Editing a nanobody against L-threonylcarbamoyladenylate synthase

An alanine sits in a helix of L-threonylcarbamoyladenylate synthase from Candidatus Harrisonbacteria, its small methyl group set among leucines and acidic residues. The surface around it is the target for a nanobody of 114 residues. All structures and binding effects described here are predicted by a model, and none has been measured.

Target sequence: MDKDITQEQVVNILKNGGVGILATDTIYGLVGSALNKQTVSRILKIKERAPEKTFIVLINSLDELALFGVEMNKEIEKTLKRFWPGKVSVVLPISPSAGYNKYFYLHQGKQELAFRLPAKPMLRAILRKTGPLVAPSANPTGKIPATNIKEAEAYFGDQIDFYYSGKASRATKVSTLIRFDKYNLVELIRPGAVRIPKELLS

Starting nanobody: QVQLQESGGGLVQAGGSLRLSCAASGSISSSKVMGWYRQAPGKQREFVAISFGGIIDDAGSVKGRFTISRDNAKNTVYLQMNSLEPEDTAVYYCNVNHNFKEYWGQGTQVTVSA

Predicted starting complex, target first:
Amino acid sequence: MDKDITQEQVVNILKNGGVGILATDTIYGLVGSALNKQTVSRILKIKERAPEKTFIVLINSLDELALFGVEMNKEIEKTLKRFWPGKVSVVLPISPSAGYNKYFYLHQGKQELAFRLPAKPMLRAILRKTGPLVAPSANPTGKIPATNIKEAEAYFGDQIDFYYSGKASRATKVSTLIRFDKYNLVELIRPGAVRIPKELLS
Amino acid sequence: QVQLQESGGGLVQAGGSLRLSCAASGSISSSKVMGWYRQAPGKQREFVAISFGGIIDDAGSVKGRFTISRDNAKNTVYLQMNSLEPEDTAVYYCNVNHNFKEYWGQGTQVTVSA
């Protein structure tokens, strides 16, 4: 019933700390504001502590990485601009400075988070208005990620505030997940939608 | 390089107000992260408030009493502190993240007497 909500309604729910299922340019995500501790806690409960250890945080610009205290150099920045906007998620270290202690609820002391700057216009339009969103896969721990709204409804029912697909995408792969070694070479964590050029690999 | 200079600290009685200023050298856009932190004697430095673009966030302990604002033309961030309590006594530090580099000011002392 409430599954036919508008994009504007999705933005308002997210800005007010709600959670929901959002079709992305990779797979469906269970999303909420990354800046709302209670929202993130609710997502963790709903997923029953998903096996993914690091949250994927969707952002709308490289400047948003600074909000989370990401430490970066020119070489990493060049590599990010090569993949972003796109379907590559990147684990980046978070500064231990007192200025970023408030984000403990996102990384649980691991001092790293995964980020992605997506290309899908609908997703970019939402992010522009909501700010950063956590976006773990749309499934309870141990289950296969949902590939459509009906599968997501079967998983989550009334536990969440919205289901929104926009214009649905078919045959969507998970994002490719990478990190950087101390020499700024790419370490592949999880293969996905994007093949990493061999000259970038460690 | 970014250099930060705090001002506006001092001694004030409980219930009073102070406005802290932090002037930054160089070009600071609205997309930069600017904020205020504080450190009481014997305690760790703690978050007070940040401003990033249109996003403003503040610590629960100061919510409703402290307001962060910025004047991008002057490269300055402000902290308006109202209804001050002795527990607010601390050195207040300005913090900026610019080009993924973190910068701290030298701090300004705020002392709130009973």

Residues are numbered sequentially along each chain, without an antibody numbering scheme. The alanine is target Ala66, and binder Val33, Asn97 and Phe100 gather around it. Along the same helix, binder Ile50 meets Leu67, Phe52 lies against Asp63 and Glu64, and Ser31 hydrogen bonds to Asp63. A second stretch of the target, from Ser97 to Lys102, meets binder Tyr37, Phe47, Asp57 and Glu102. Each variant is built on and compared with the reference, the best design so far, which at first is the starting nanobody.

The first variant carries Asp57Met in CDR2 and is less likely to bind, by the model. Binder Asp57 forms a salt bridge with target Lys102, which uncharged methionine cannot do. The variant has no reliable predicted placement, so the lost charge pair is an inferred cause.

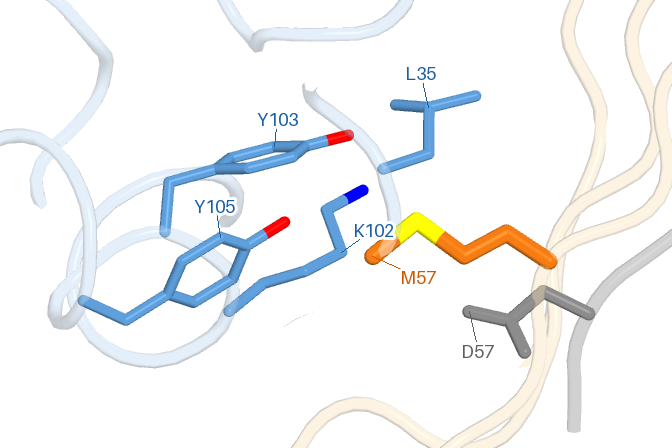
Asp57Met, with the old side chain in gray, the new one in orange and target Lys102, Leu35, Tyr103 and Tyr105 in blue. Dashes in these pictures mark polar contacts in a single prediction; the discussion ignores those that don't recur across predictions.

With Phe52Ile, also in CDR2, the modelled interface deteriorates sharply. The phenylalanine ring rests against target Asp63 and Glu64, and without it the model finds no convincing complex. Isoleucine is hydrophobic too, which suggests that the ring's reach and flat face are what matter.

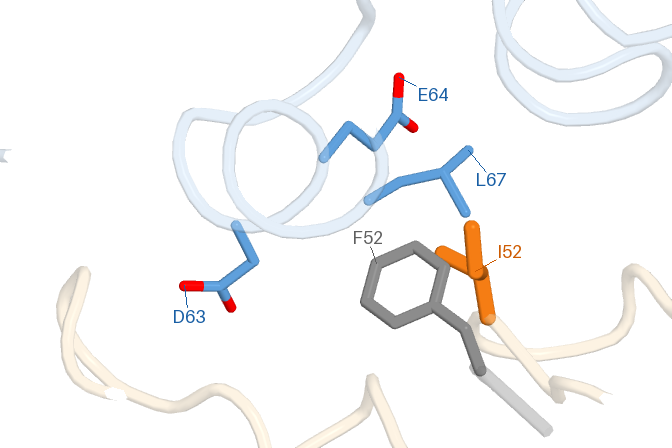
Phe52Ile beside target Asp63, Glu64 and Leu67.

The CDR2 edit Ile50Trp is computed to be strongly unfavorable. Isoleucine makes an aliphatic contact with target Leu67. The much larger indole may not fit that space, although the variant's position is too uncertain to show a clash.

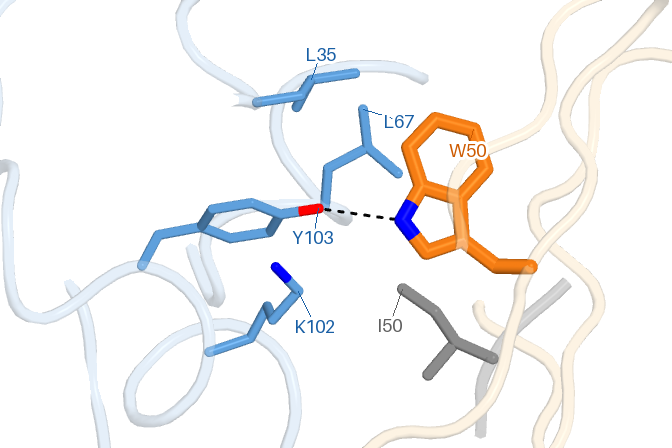
Ile50Trp among target Leu35, Leu67, Lys102 and Tyr103.

Asn97Trp, in CDR3, leaves predicted binding about the same. Tryptophan keeps the asparagine's contact with target Ala66 and extends to Gly69, Val70 and Glu71, while binder Lys32 gains a salt bridge to target Asp63. Binder Phe100, however, comes away from Ala66. The gains and the loss may cancel, and the edit is not kept.

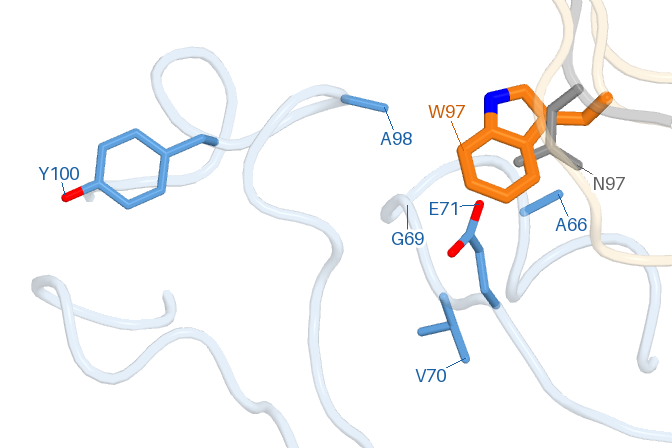
Asn97Trp with target Ala66, Gly69, Val70 and Glu71.

After Glu102Asp in CDR3, the nanobody is less likely to bind, by the model. The glutamate hydrogen bonds to target Ser97. Aspartate has the same charge but is one methylene shorter and may fall short of that loop; no dependable structure is available to confirm this.

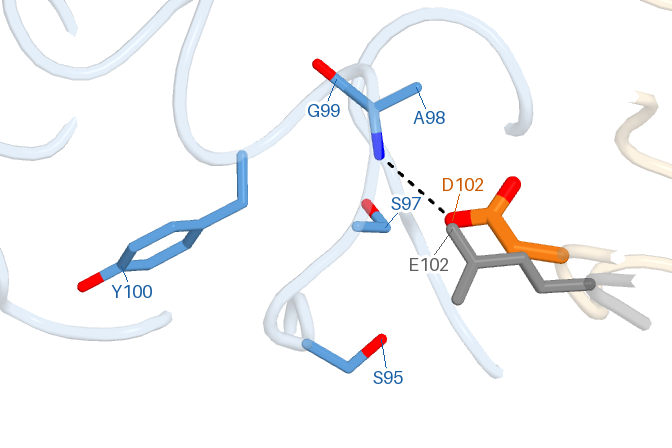
Glu102Asp near target Ser95, Ser97, Ala98, Gly99 and Tyr100.

With Lys32Gly in CDR1 and Gly53Lys in CDR2 together, the modelled interface improves greatly. Position 32 has no lasting contact with the target before or after. At position 53, where glycine also had none, lysine hydrogen bonds to target Ser61 and lies against Asp63 in a salt bridge. Binder Glu102 also picks up a contact with target Tyr100. A long cationic side chain suits this acidic end of the helix and is a plausible explanation, but neither edit is tested alone. Both enter the new reference.

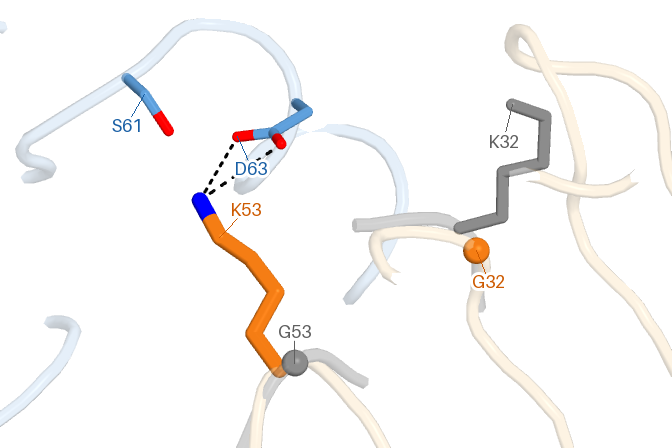
Lys32Gly and Gly53Lys, shown with target Ser61 and Asp63.

Phe100Ile, in CDR3, makes binding much less likely in the model. The ring covers target Leu65, Ala66 and Met72, a nonpolar patch well suited to a broad aromatic group. The isoleucine variant cannot be placed with confidence, perhaps because a shorter, branched side chain cannot span the patch.

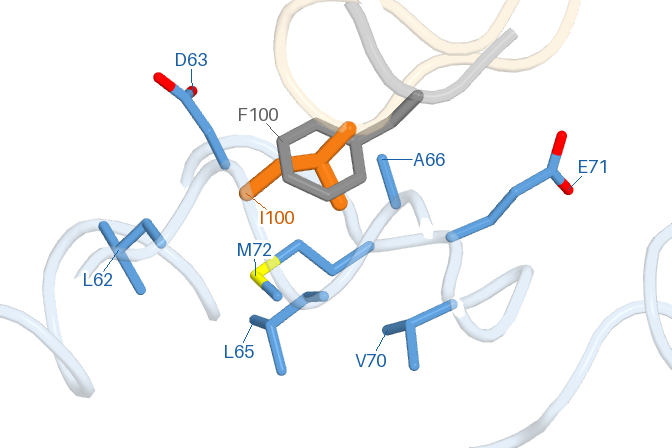
Phe100Ile and the target surface around Leu65, Ala66 and Met72.

Glu102Gln is computed to be highly unfavorable. Where glutamate touches target Ser97 and Tyr100, glutamine lies against target Glu71 and forms a backbone hydrogen bond with it. The whole nanobody shifts: its Phe100 gains target Leu62 and Glu77, but its Val33 leaves Leu67 and its Tyr37 leaves Gly99. Since glutamine is nearly the size of glutamate, the charge seems to help hold the original arrangement.

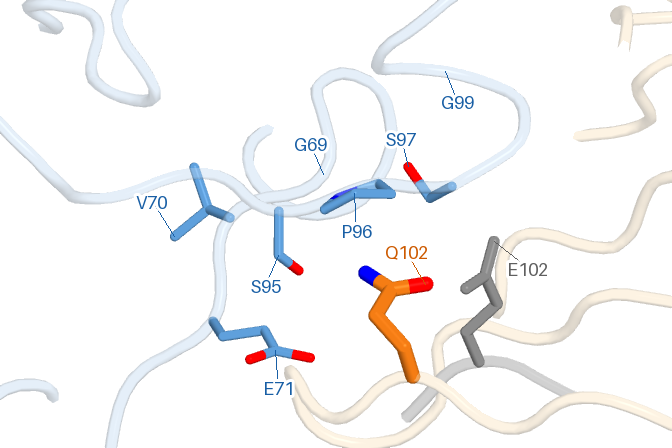
Glu102Gln with target residues including Val70, Glu71, Ser97 and Gly99.

The CDR1 edit Ser31Asn is computed to be roughly neutral. In the current reference, the serine only grazes target Asp63, whereas asparagine rests on it and donates a hydrogen bond. Such a bond may do little more than replace one with water. The reference keeps serine.

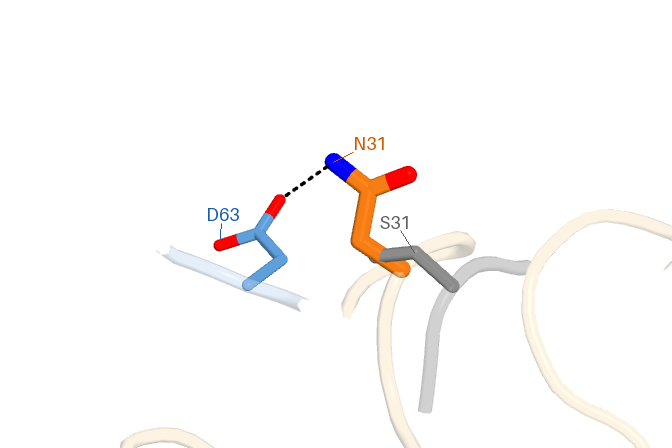
Ser31Asn next to target Asp63.

The modelled interface deteriorates with Asp57Ser. The salt bridge to target Lys102 gives way to glancing contacts with Lys102 and Leu35. Elsewhere, binder Tyr37 loses target Gly99 and binder Arg45 loses Ala98, while binder Glu102 settles against Ser97 and bonds to the Ala98 backbone. Serine and methionine differ widely, yet both fare worse than aspartate, which points to the missing negative charge.

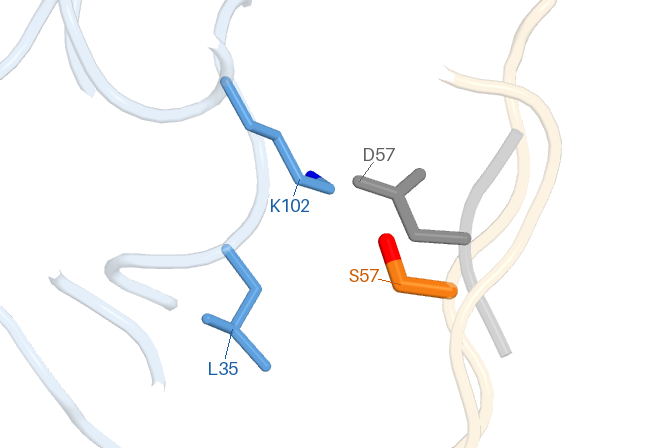
Asp57Ser opposite target Leu35 and Lys102.

Phe52Gly leaves the nanobody far less likely to bind, by the model. In this reference the ring lies across target Asp63, Glu64 and Leu67. Glycine removes that surface and may also loosen CDR2, and no well-defined complex emerges.

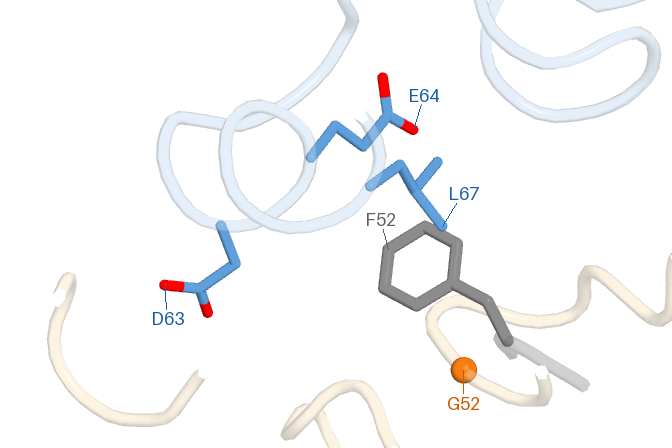
Phe52Gly with target Asp63, Glu64 and Leu67 alongside.

Ser31Arg in CDR1, paired with Ile55Thr in CDR2, is computed to be unfavorable. Arginine turns a marginal contact with target Asp63 into a salt bridge, but threonine gives up isoleucine's hydrophobic contact with target Leu35. Binder Phe100 gains target Leu62 and Glu77 and binder Glu102 gains Glu71, while framework Tyr37 and Arg45 lose target Gly99 and Ala98. Either edit could be responsible, and a new salt bridge evidently does not guarantee a net gain.

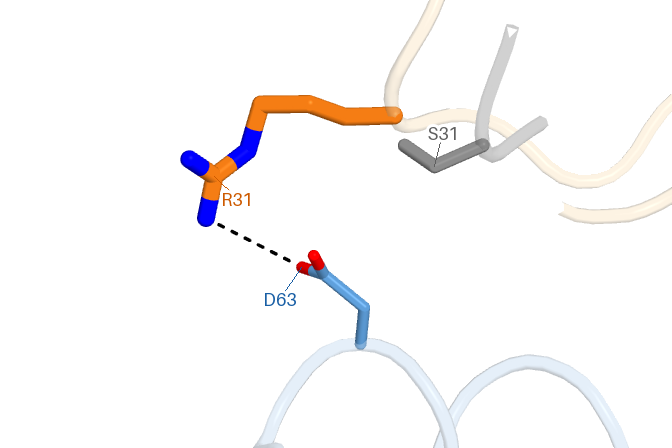
Ser31Arg alongside target Asp63.

With Asn97Arg, the modelled interface deteriorates severely. Like the asparagine, arginine touches target Ala66 and bonds to its backbone, but it trades a hydrogen bond to target Tyr100 for contact with Ala98. Binder Ser31 gains contact with target Asp63, and binder Phe100 loses Ala66. That last loss also accompanies the neutral tryptophan edit on the earlier reference, so it is unlikely to be the whole cause. A positive charge beside nonpolar alanines may add a cost.

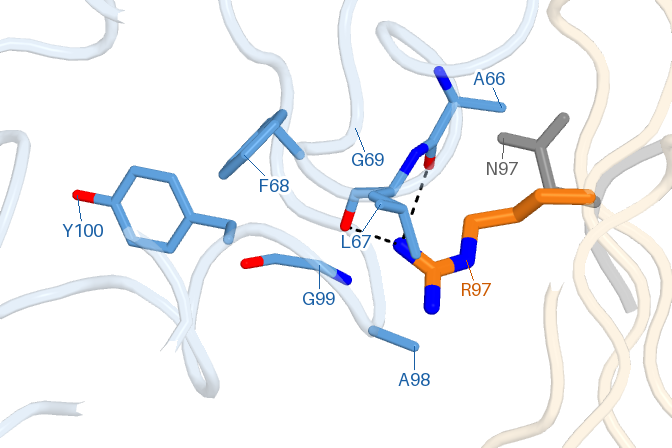
Asn97Arg among target residues including Ala66, Leu67, Ala98 and Tyr100.

Phe52Thr is computed to be very unfavorable. Threonine is small and partly polar, a poor substitute for a ring spanning target Asp63, Glu64 and Leu67, and the model cannot settle on a binding geometry. Together with the isoleucine and glycine results, this suggests that the position needs a large, flat side chain.

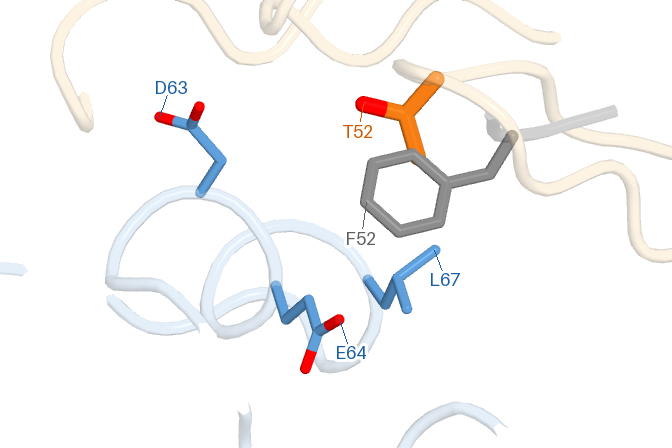
Phe52Thr near target Asp63, Glu64 and Leu67.

Gly54Asn, in CDR2, makes the nanobody more likely to bind, by the model. Glycine has no persistent partner, and asparagine merely brushes target Arg128. Binder Glu102 gains packing against target Ser97 and a bond to the Ala98 backbone, while binder Tyr37 and Arg45 lose Gly99 and Ala98, respectively. The same rearrangement accompanies the unfavorable Asp57Ser, so the contacts do not clearly explain the gain. This variant becomes the reference.

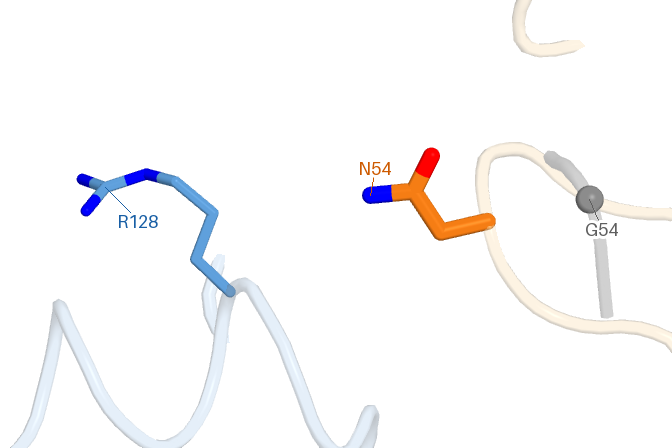
Gly54Asn and target Arg128.

Asp58Tyr, further along CDR2, is computed to be favorable and is carried forward. Neither side chain stays in contact with the target, so the contacts offer no explanation. An indirect effect on loop shape or overall charge is possible.

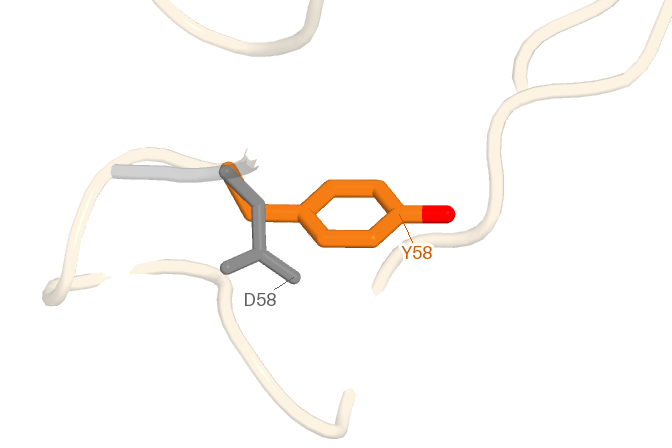
Asp58Tyr, with no target residue near enough to be drawn.

The Glu102Leu variant is much less likely to bind, by the model. Leucine still touches target Ala98, but loses the hydrogen bond to its backbone and the contact with Ser97. Like glutamine, it takes up packing and a backbone hydrogen bond with target Glu71. New contacts from binder Asn97 to target Ala66 and Val70, and from binder Phe100 to Leu62, do not compensate. The replacements tried here suggest that both the length and the carboxylate of glutamate are needed.

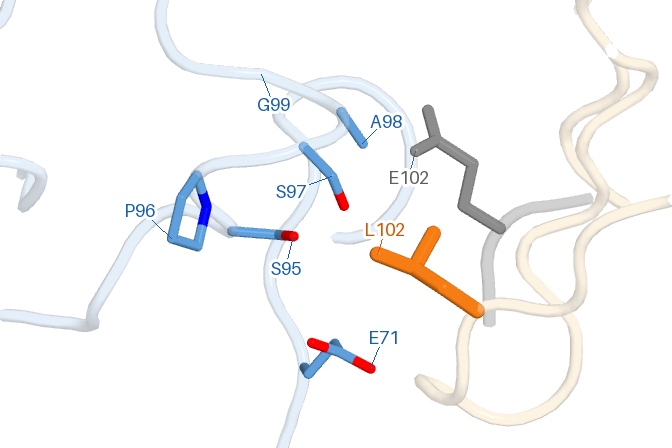
Glu102Leu with target Glu71 and the stretch from Ser95 to Gly99.

The best design overall carries Lys32Gly, Gly53Lys, Gly54Asn and Asp58Tyr. By the model, it is far more likely to bind than the starting nanobody, and its interface is predicted with confidence.

Final nanobody: QVQLQESGGGLVQAGGSLRLSCAASGSISSSGVMGWYRQAPGKQREFVAISFKNIIDYAGSVKGRFTISRDNAKNTVYLQMNSLEPEDTAVYYCNVNHNFKEYWGQGTQVTVSA

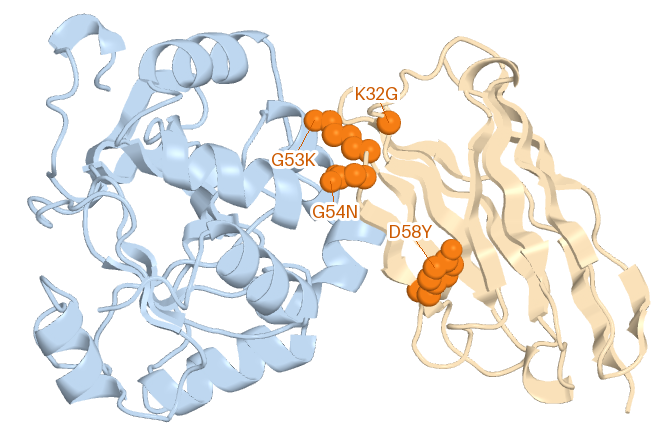
The final complex, with the target in pale blue, the binder in pale orange and the side chains that differ from the start as orange spheres.

Against this target, the predictions favor aromatic rings along the helix that carries Ala66. Binder Phe52 lies over target Asp63, Glu64 and Leu67, and binder Phe100 covers Leu65, Ala66 and Met72. Aliphatic side chains accompany them, with binder Val33 on target Ala66 and Leu67, Ile55 on Leu35, and Ile50 now on Lys102. In the framework, Phe47 also meets target Lys102, while Tyr37 and Trp104 meet Ala98.

Around this packing, the predictions favor closely matched charged groups: an aspartate at binder position 57 for target Lys102, and a glutamate at binder position 102 for target Ser97 and the Ala98 backbone. They also favor a lysine at 53 facing target Ser61 and Asp63, tested only together with glycine at 32. Asparagine at 54 and tyrosine at 58 help for reasons the contacts leave open. The changes to avoid in the binder are smaller, nonaromatic side chains at 52 or 100, tryptophan at 50, arginine at 97, the pairing of arginine at 31 with threonine at 55, loss of the charge at 57, and a shorter or uncharged side chain at 102.